The target was a DUF3291 domain-containing protein from Pseudonocardiaceae.

Target sequence: MHTNPARAAASLSSRVWFPWQPGPEAATDGAVVVSLTDFTMHSLRSLPGIARTGWRLGLGWYAVPGAVGVHLWTDPLRRKVGSLSVWTDVRAMRRWVGLPLHVATMRRYRTSGSVRSTTWQAERFDQEAALAEATRILDGGQRGR

Starting minibinder sequence: MFDFDLTFESLDDLFEEFFAENPGMSPDDRVIFRRLLEPFSREFEENGELSPESRELMREIFEAFREEFREDR

In silico complex, binder last:
């Protein structure tokens, strides 16, 4: 007997992960801080602009101090977009959040939806483990409906 | 696409038709577009059709993209 709901769910999953965008610390094998953002849009009309903005920010990820990398993601059937970012430490993450470009982005979309953020630490960077935890958190919120 | 009733044999054909109608979309914009619509492509490939809810959501996304890349000035 095997549990195949994850494979079946993956084949029918509406969530799409964009390719990993490595940062300057991509080769880290030490402790990391992982940040999951989940933005629920009031309307899909915001999706192209948010996705373009996120994509453009991701193209610059290679130069973000303290960044290990990022996955952008979307779930259009549930009107969601977000990111899974990995950092060498919480200070690096907070610095990024406070940059003028990021602040301006948050202001632009402030009234277009609502954001939930979850942050955790891991003793070692493991991209697959970070994705699995993010999926568990996002699926858990989905079940709460 | 101004047609309120979307009829298509393949989502790839529909996407290419949309790109031709919106030449302001860069190659990166097309990658983003395809990524955002992957769940609908998968549903169509697996079921041979889109549910009414998926068709409406896809229509909303197409219109949102059309507005985002609008070139009238």
């Amino acid at each position: 007997m095997h549990t195949n709901p994850a494979r079946a769910a993956a084949s029918l999953s509406s969530r799409v992960w964009f390719p990993w965008q490595p940062g300057p610390e991509a080769a880290t094998d030490g402790a990391v801080v992982v940040s999951l953002t989940d933005f629920t849009m009031h309307s899909l009309r915001s999706l192209p602009g948010i996705a373009r903005t996120g994509w453009r920010l991701g193209l610059g990820w290679y130069a973000v101090p303290g960044a290990v990398g990022v996955h952008l993601w979307t779930d259009p059937l549930r009107r969601k977009v977000g990111s899974l970012s990995v950092w060498t430490d919480v200070r690096a993450m907070r610095r990024w959040v406070g940059l003028p470009l990021h602040v301006a982005t948050m202001r632009r979309y402030r009234t277009s939806g609502s954001v939930r953020s979850t942050t955790w630490q891991a003793e070692r960077f493991d991209q697959e483990a970070a994705l699995a935890e993010a999926t568990r958190i996002l699926d858990g919120g989905q079940r709460g409906r | 696409m101004f047609d309120f009733d979307l009829t298509f044999e393949s989502l790839d054909d529909l996407f290419e038709e949309f790109f031709a109608e919106n030449p302001g979309m860069s190659p990166d914009d097309r990658v983003i577009f395809r990524r955002l619509l992957e769940p609908f492509s998968r549903e169509f490939e697996e079921n041979g059709e889109l549910s009414p809810e998926s068709r409406e959501l896809m229509r909303e996304i197409f219109e949102a993209f059309r507005e985002e890349f609008r070139e009238d000035r």

All structures and effects on binding described here were computational predictions, and none was measured.

## Candidate 1: I32V

The edit I32V, in binder helix 2, was predicted to be neutral. Isoleucine had rested against target R52 and W55, whereas valine met F18, A51 and W55, apparently an even exchange of nonpolar contact. The starting design remained the baseline, the best design so far.

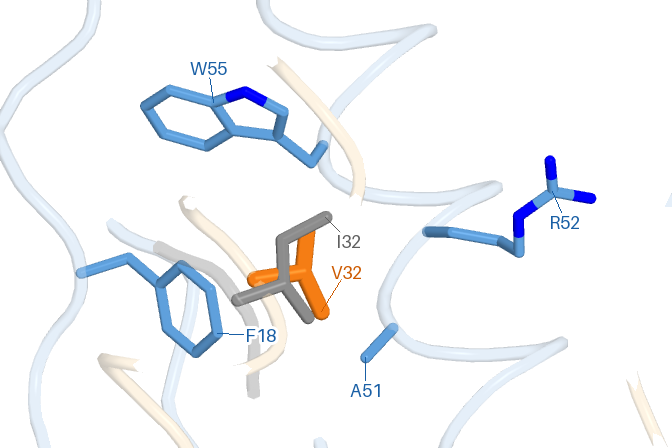
Binder edit I32V, with the old side chain in gray, the new one in orange, and target F18, A51, R52 and W55 in blue. Only one of the repeated predictions is pictured each time, with dashes for its possible hydrogen bonds; a bond that most other predictions lack is treated as absent in the text.

## Candidate 2: I61F and F69Q

Together, I61F and F69Q in helix 3 were predicted to be severely damaging. Binder position 61 traded target L44 for P48 while keeping L47, and glutamine only grazed target R52, against which phenylalanine had lain. Either the added bulk or the added polarity could have been responsible, and neither edit was kept.

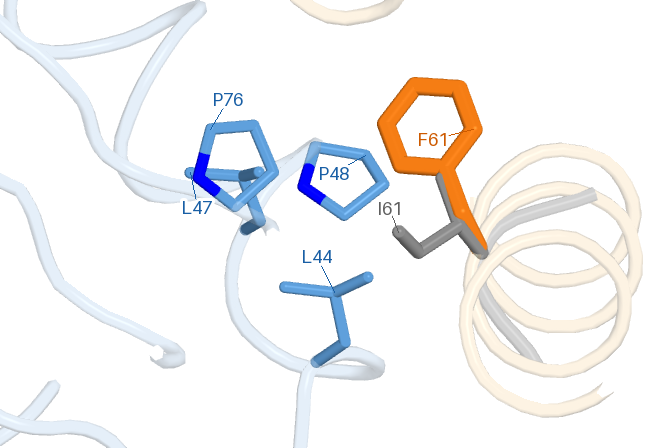
Binder edit I61F beside target L44, L47, P48 and P76.

## Candidate 3: L36I

The calculation strongly favored L36I in helix 2, which entered the baseline. Leucine had contacted target F18, L47, A51 and T74, but isoleucine retained only L47. The pose shifted, bringing binder L57 against target P76. Branching nearer the backbone may have seated the helix differently on this largely nonpolar surface, although the contacts alone did not explain the gain.

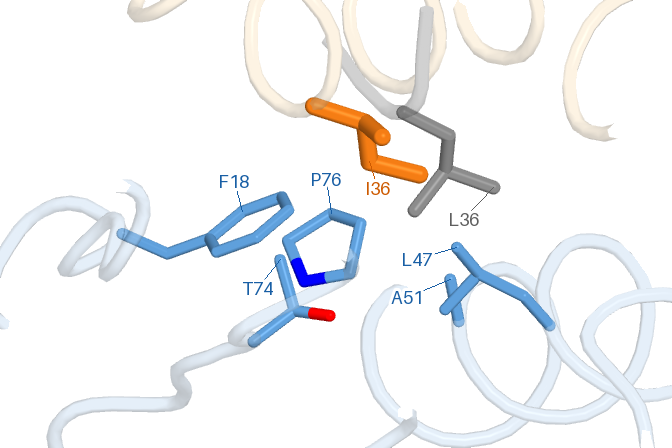
Binder edit L36I among target F18, L47, A51, T74 and P76.

## Candidate 4: E71K

E71K, a charge reversal in helix 3, was predicted to be tolerated and was not adopted. Neither side chain engaged the target consistently, which probably made the sign of the charge unimportant.

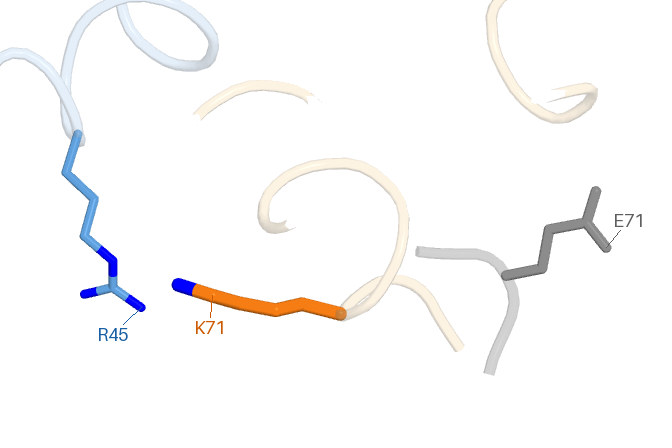
Binder edit E71K and target R45, with the old binder superimposed on the new pose.

## Candidate 5: D29W and F69Y

Combining D29W in helix 2 with F69Y in helix 3 was predicted to weaken binding greatly, and both were discarded. Tryptophan lay against target R52 but could not reproduce the aspartate's salt bridge, while tyrosine lost the phenylalanine's contact with the same arginine. The pose also moved. Poorer engagement of R52 was a plausible cause, though the edits could not be separated.

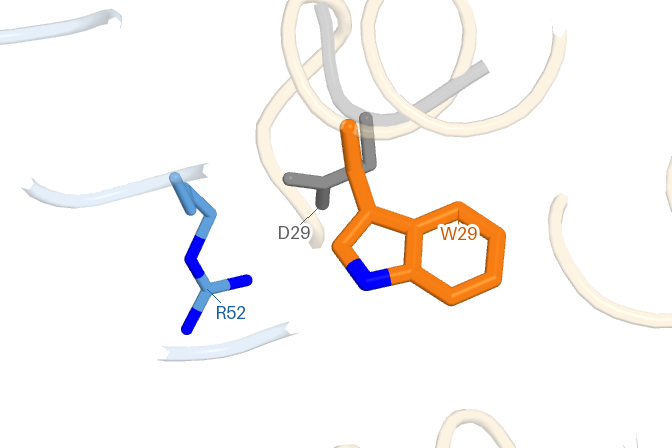
Binder edit D29W beside target R52.

## Candidate 6: R35V

R35V in helix 2 was predicted to be neutral, leaving the baseline unchanged. Valine preserved the arginine's contacts with target V16 and F18 but did not reach P19. This suggested that the nonpolar target loop required no positive charge here.

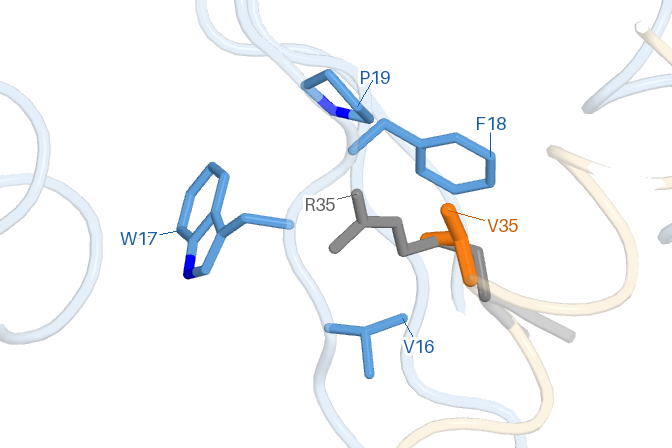
Binder edit R35V with target V16, W17, F18 and P19.

## Candidate 7: L57F

The helix 3 edit L57F was disfavored by the calculation and dropped. Leucine had touched target L44, P76 and L77, and phenylalanine kept L44 and L77. The rigid ring may have fitted this patch less well, since other candidates lost the P76 contact without penalty.

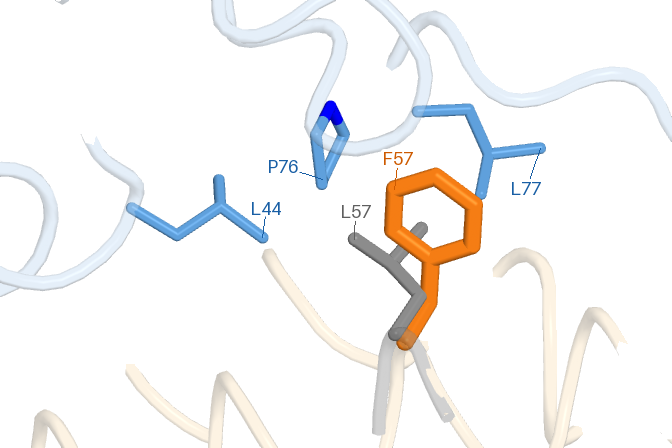
Binder edit L57F near target L44, P76 and L77.

## Candidate 8: E49Q

The calculation was indifferent to E49Q, in a binder loop, and the baseline stood. Neither glutamate nor its uncharged counterpart made lasting contact with the target, and contacts elsewhere were unaltered.

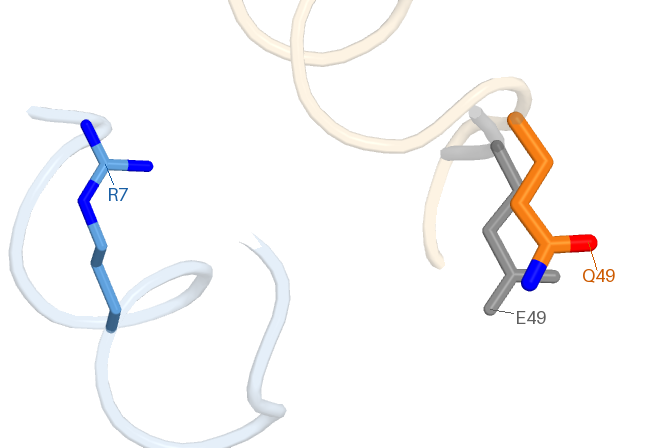
Binder edit E49Q shown with target R7.

## Candidate 9: A64G

A64G in helix 3 was predicted to be tolerated but did not replace the baseline. Alanine had sat against target R45 and P48, which glycine scarcely reached. In a shifted pose, binder P39 gained target P76 and L77 while binder V31 lost target W55, so gains and losses may have balanced.

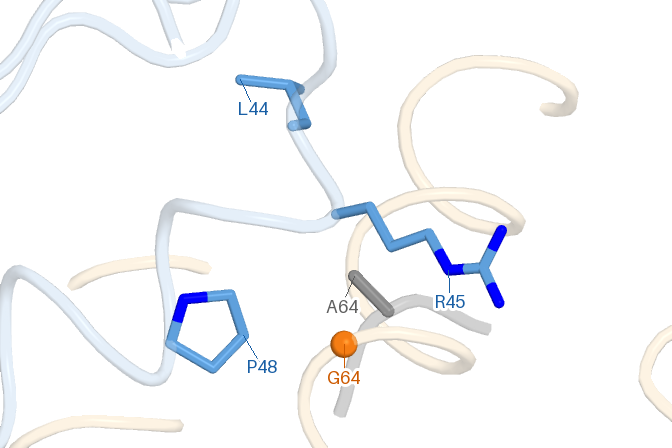
Binder edit A64G beside target L44, R45 and P48.

## Candidate 10: N47D and A64Q

Pairing N47D in helix 2 with A64Q in helix 3 was predicted to be highly deleterious, and neither was retained. Binder position 47 had no stable target contact in either form. Glutamine maintained the alanine's contacts with target R45 and P48, while binder V31 lost target W55. Crowding at position 64 or an effect of the new charge was conceivable, but the contacts left the result unexplained.

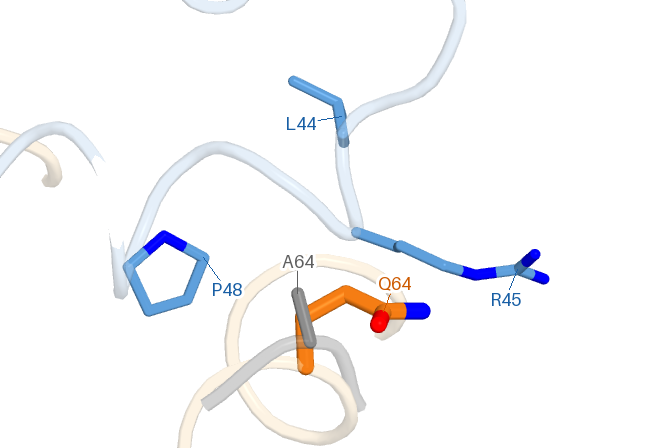
Binder edit A64Q beside target L44, R45 and P48.

## Candidate 11: I32F and E43S

The helix 2 edits I32F and E43S were strongly disfavored by the calculation and set aside. Binder position 32 kept target A51 but exchanged R52 and W55 for F18, and serine lost the glutamate's contact with target L12. Target W55 also lost its hydrogen bond to binder D28 and its contact with binder V31. The larger ring may have disrupted this cluster, although E43S could have contributed.

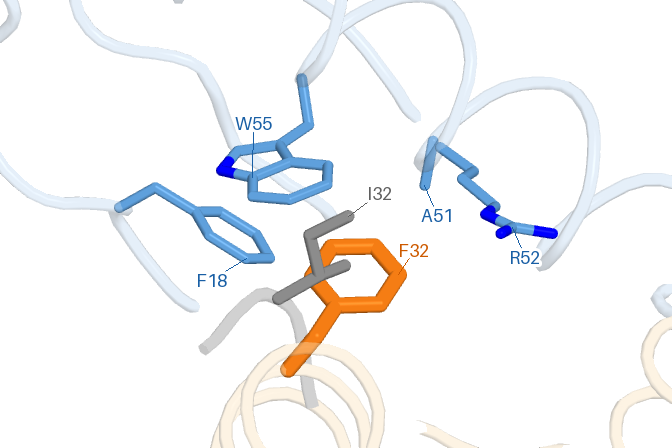
Binder edit I32F among target F18, A51, R52 and W55.

## Candidate 12: R35K and F69K

R35K in helix 2 and F69K in helix 3 were jointly predicted to weaken binding and were not carried forward. In an altered pose, binder K35 kept target V16 and F18, lost P19 and hydrogen-bonded to the W17 backbone. Binder K69 gave up the contact with target R52. A positive charge near that arginine may have been unfavorable, but this was not tested alone.

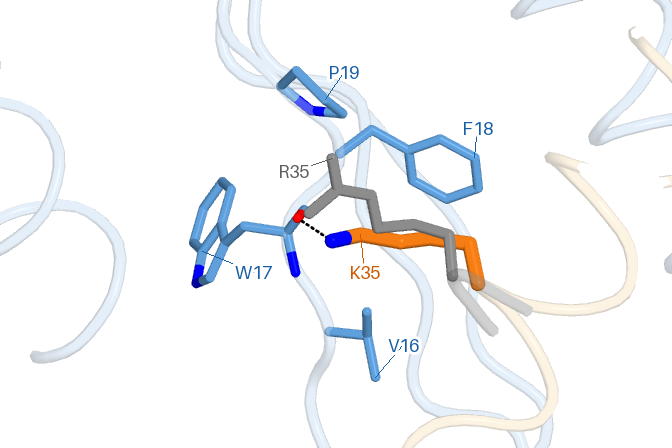
Binder edit R35K with target V16, W17, F18 and P19.

## Candidate 13: F69L

F69L in helix 3 was predicted to be beneficial and joined L36I in the baseline. Leucine only brushed target R52, so the phenylalanine's closer contact appeared dispensable. Elsewhere, binder R35 gained a hydrogen bond to the target W17 backbone, and binder E38 and P39 reached target V16 and P76, respectively, as binder L57 and I61 left P76. The benefit may therefore have been indirect.

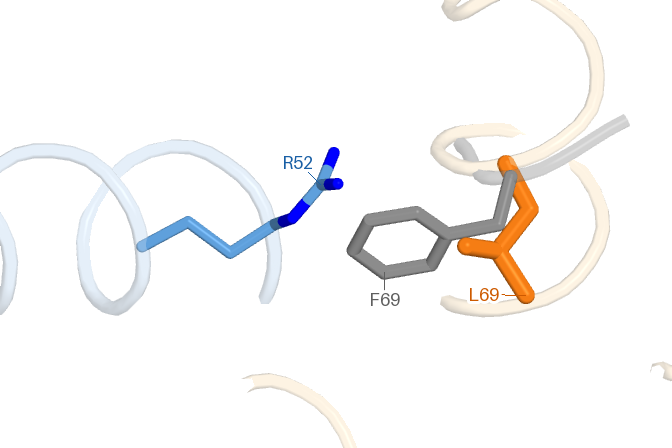
Binder edit F69L and target R52, with the old binder superimposed on the new pose.

## Candidate 14: E38R

Reversing a helix 2 charge with E38R was predicted to be neutral, and the baseline was retained. Both side chains leaned on target V16, presumably through their methylene groups, which would make the terminal charge secondary.

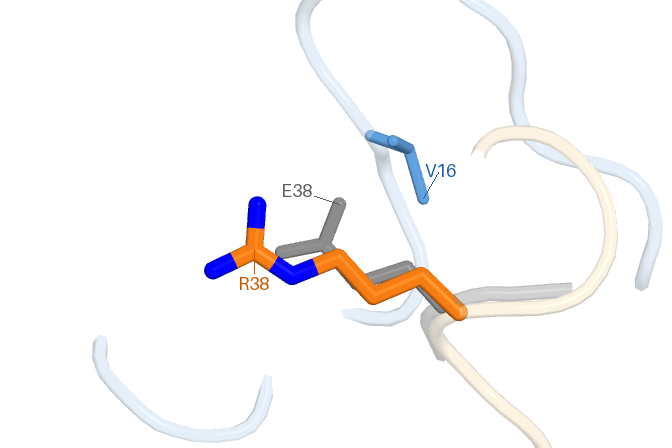
Binder edit E38R beside target V16.

## Candidate 15: V31I

The calculation neither favored nor disfavored V31I in helix 2, so valine stayed. Both residues lay against target W55, and the extra carbon seemed to add little against its aromatic ring.

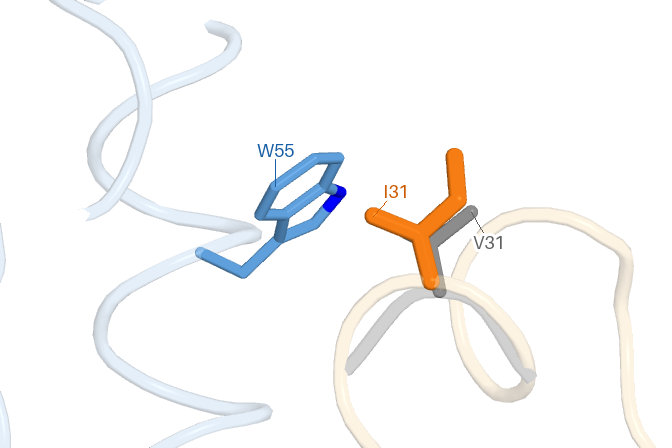
Binder edit V31I beside target W55.

## Candidate 16: R35L and A64G

R35L in helix 2 combined with A64G in helix 3 was predicted to strengthen binding, and both entered the baseline. Leucine kept target V16 and F18 but gave up P19 and the hydrogen bond to W17. Glycine retained little of the alanine's contact with target R45 and P48, while binder E60 gained a hydrogen bond to the target L44 backbone.

Leucine may have suited the nonpolar loop, and glycine may have let helix 3 approach more closely. A64G had been neutral on an earlier baseline and R35L was not tried alone, so the gain could be assigned only to the pair.

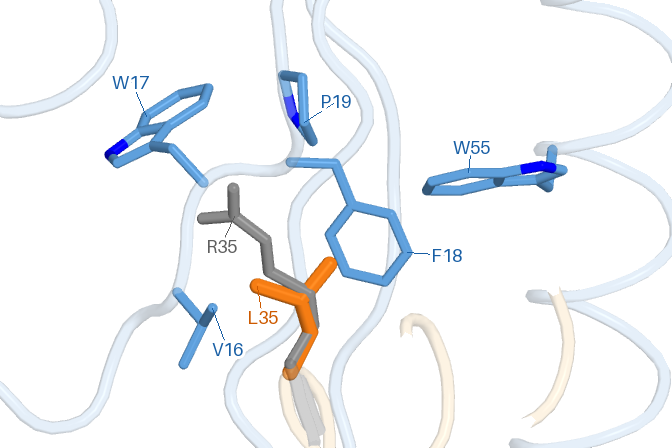
Binder edit R35L with target V16, W17, F18, P19 and W55.

## Candidate 17: E60I

E60I in helix 3 was predicted to be tolerated and was not taken up. Glutamate had contacted target L44 and formed hydrogen bonds to its backbone and to S43. Isoleucine instead rested on target L44 and R45, and this packing perhaps offset the lost polar interactions.

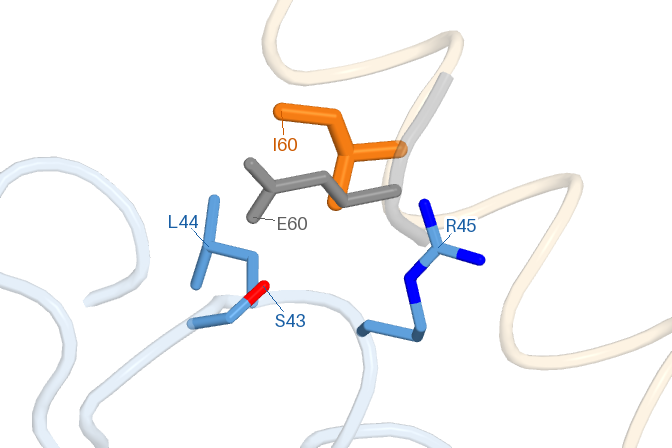
Binder edit E60I near target S43, L44 and R45.

## Candidate 18: L57A

The helix 3 edit L57A was predicted to be neutral, and leucine was kept. Alanine made only marginal contact with target L44 and L77, which leucine had engaged directly. Considered with L57F, this suggested that the position accepted a smaller side chain more readily than a larger one.

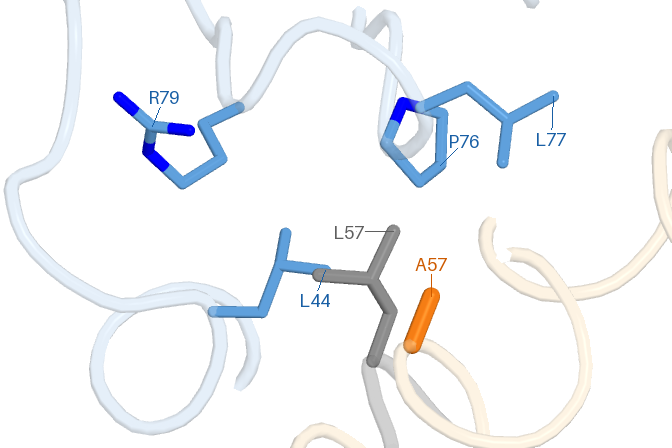
Binder edit L57A near target L44, P76, L77 and R79.

## Final design

The best design overall carried R35L, L36I, A64G and F69L. The calculation favored it greatly over the starting design and modelled its interface with confidence.

Final sequence: MFDFDLTFESLDDLFEEFFAENPGMSPDDRVIFRLILEPFSREFEENGELSPESRELMREIFEGFREELREDR

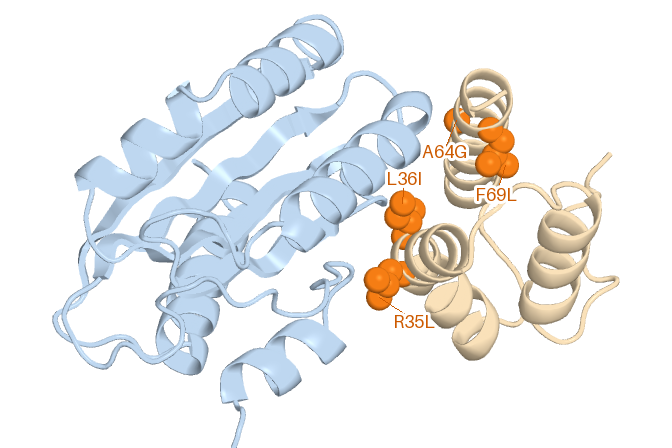
The whole final complex, with the target in pale blue, the binder in pale orange and side chains differing from the start as orange spheres.

## What the predictions favored

The predictions favored a largely nonpolar face on binder helices 2 and 3. On helix 2, medium-sized aliphatic residues placed V31 and I32 against target W55, L35 against target V16 and F18, and I36 against target L47, with isoleucine at 36 giving the largest gain. Binder P39 and F40 covered target P76, binder L57 and I61 met target L44, and binder F65 met target P48.

Polar contacts, mostly untested individually, bordered this face. Acidic binder residues D29, E68 and D72 paired with target R52, E68 also with target R108, and E67 with target R45. Binder D28, R42 and E60 supplied hydrogen bonds, although those of E60 were replaceable.

At binder position 69, leucine was preferred to phenylalanine, while position 64 accepted alanine or glycine, and charge mattered little at 38, 49 and 71. The predictions argued against phenylalanine at 57. Less certainly, because these edits came in pairs, they also argued against aromatic residues at 29, 32 and 61, glutamine at 64, and glutamine, tyrosine or lysine at 69.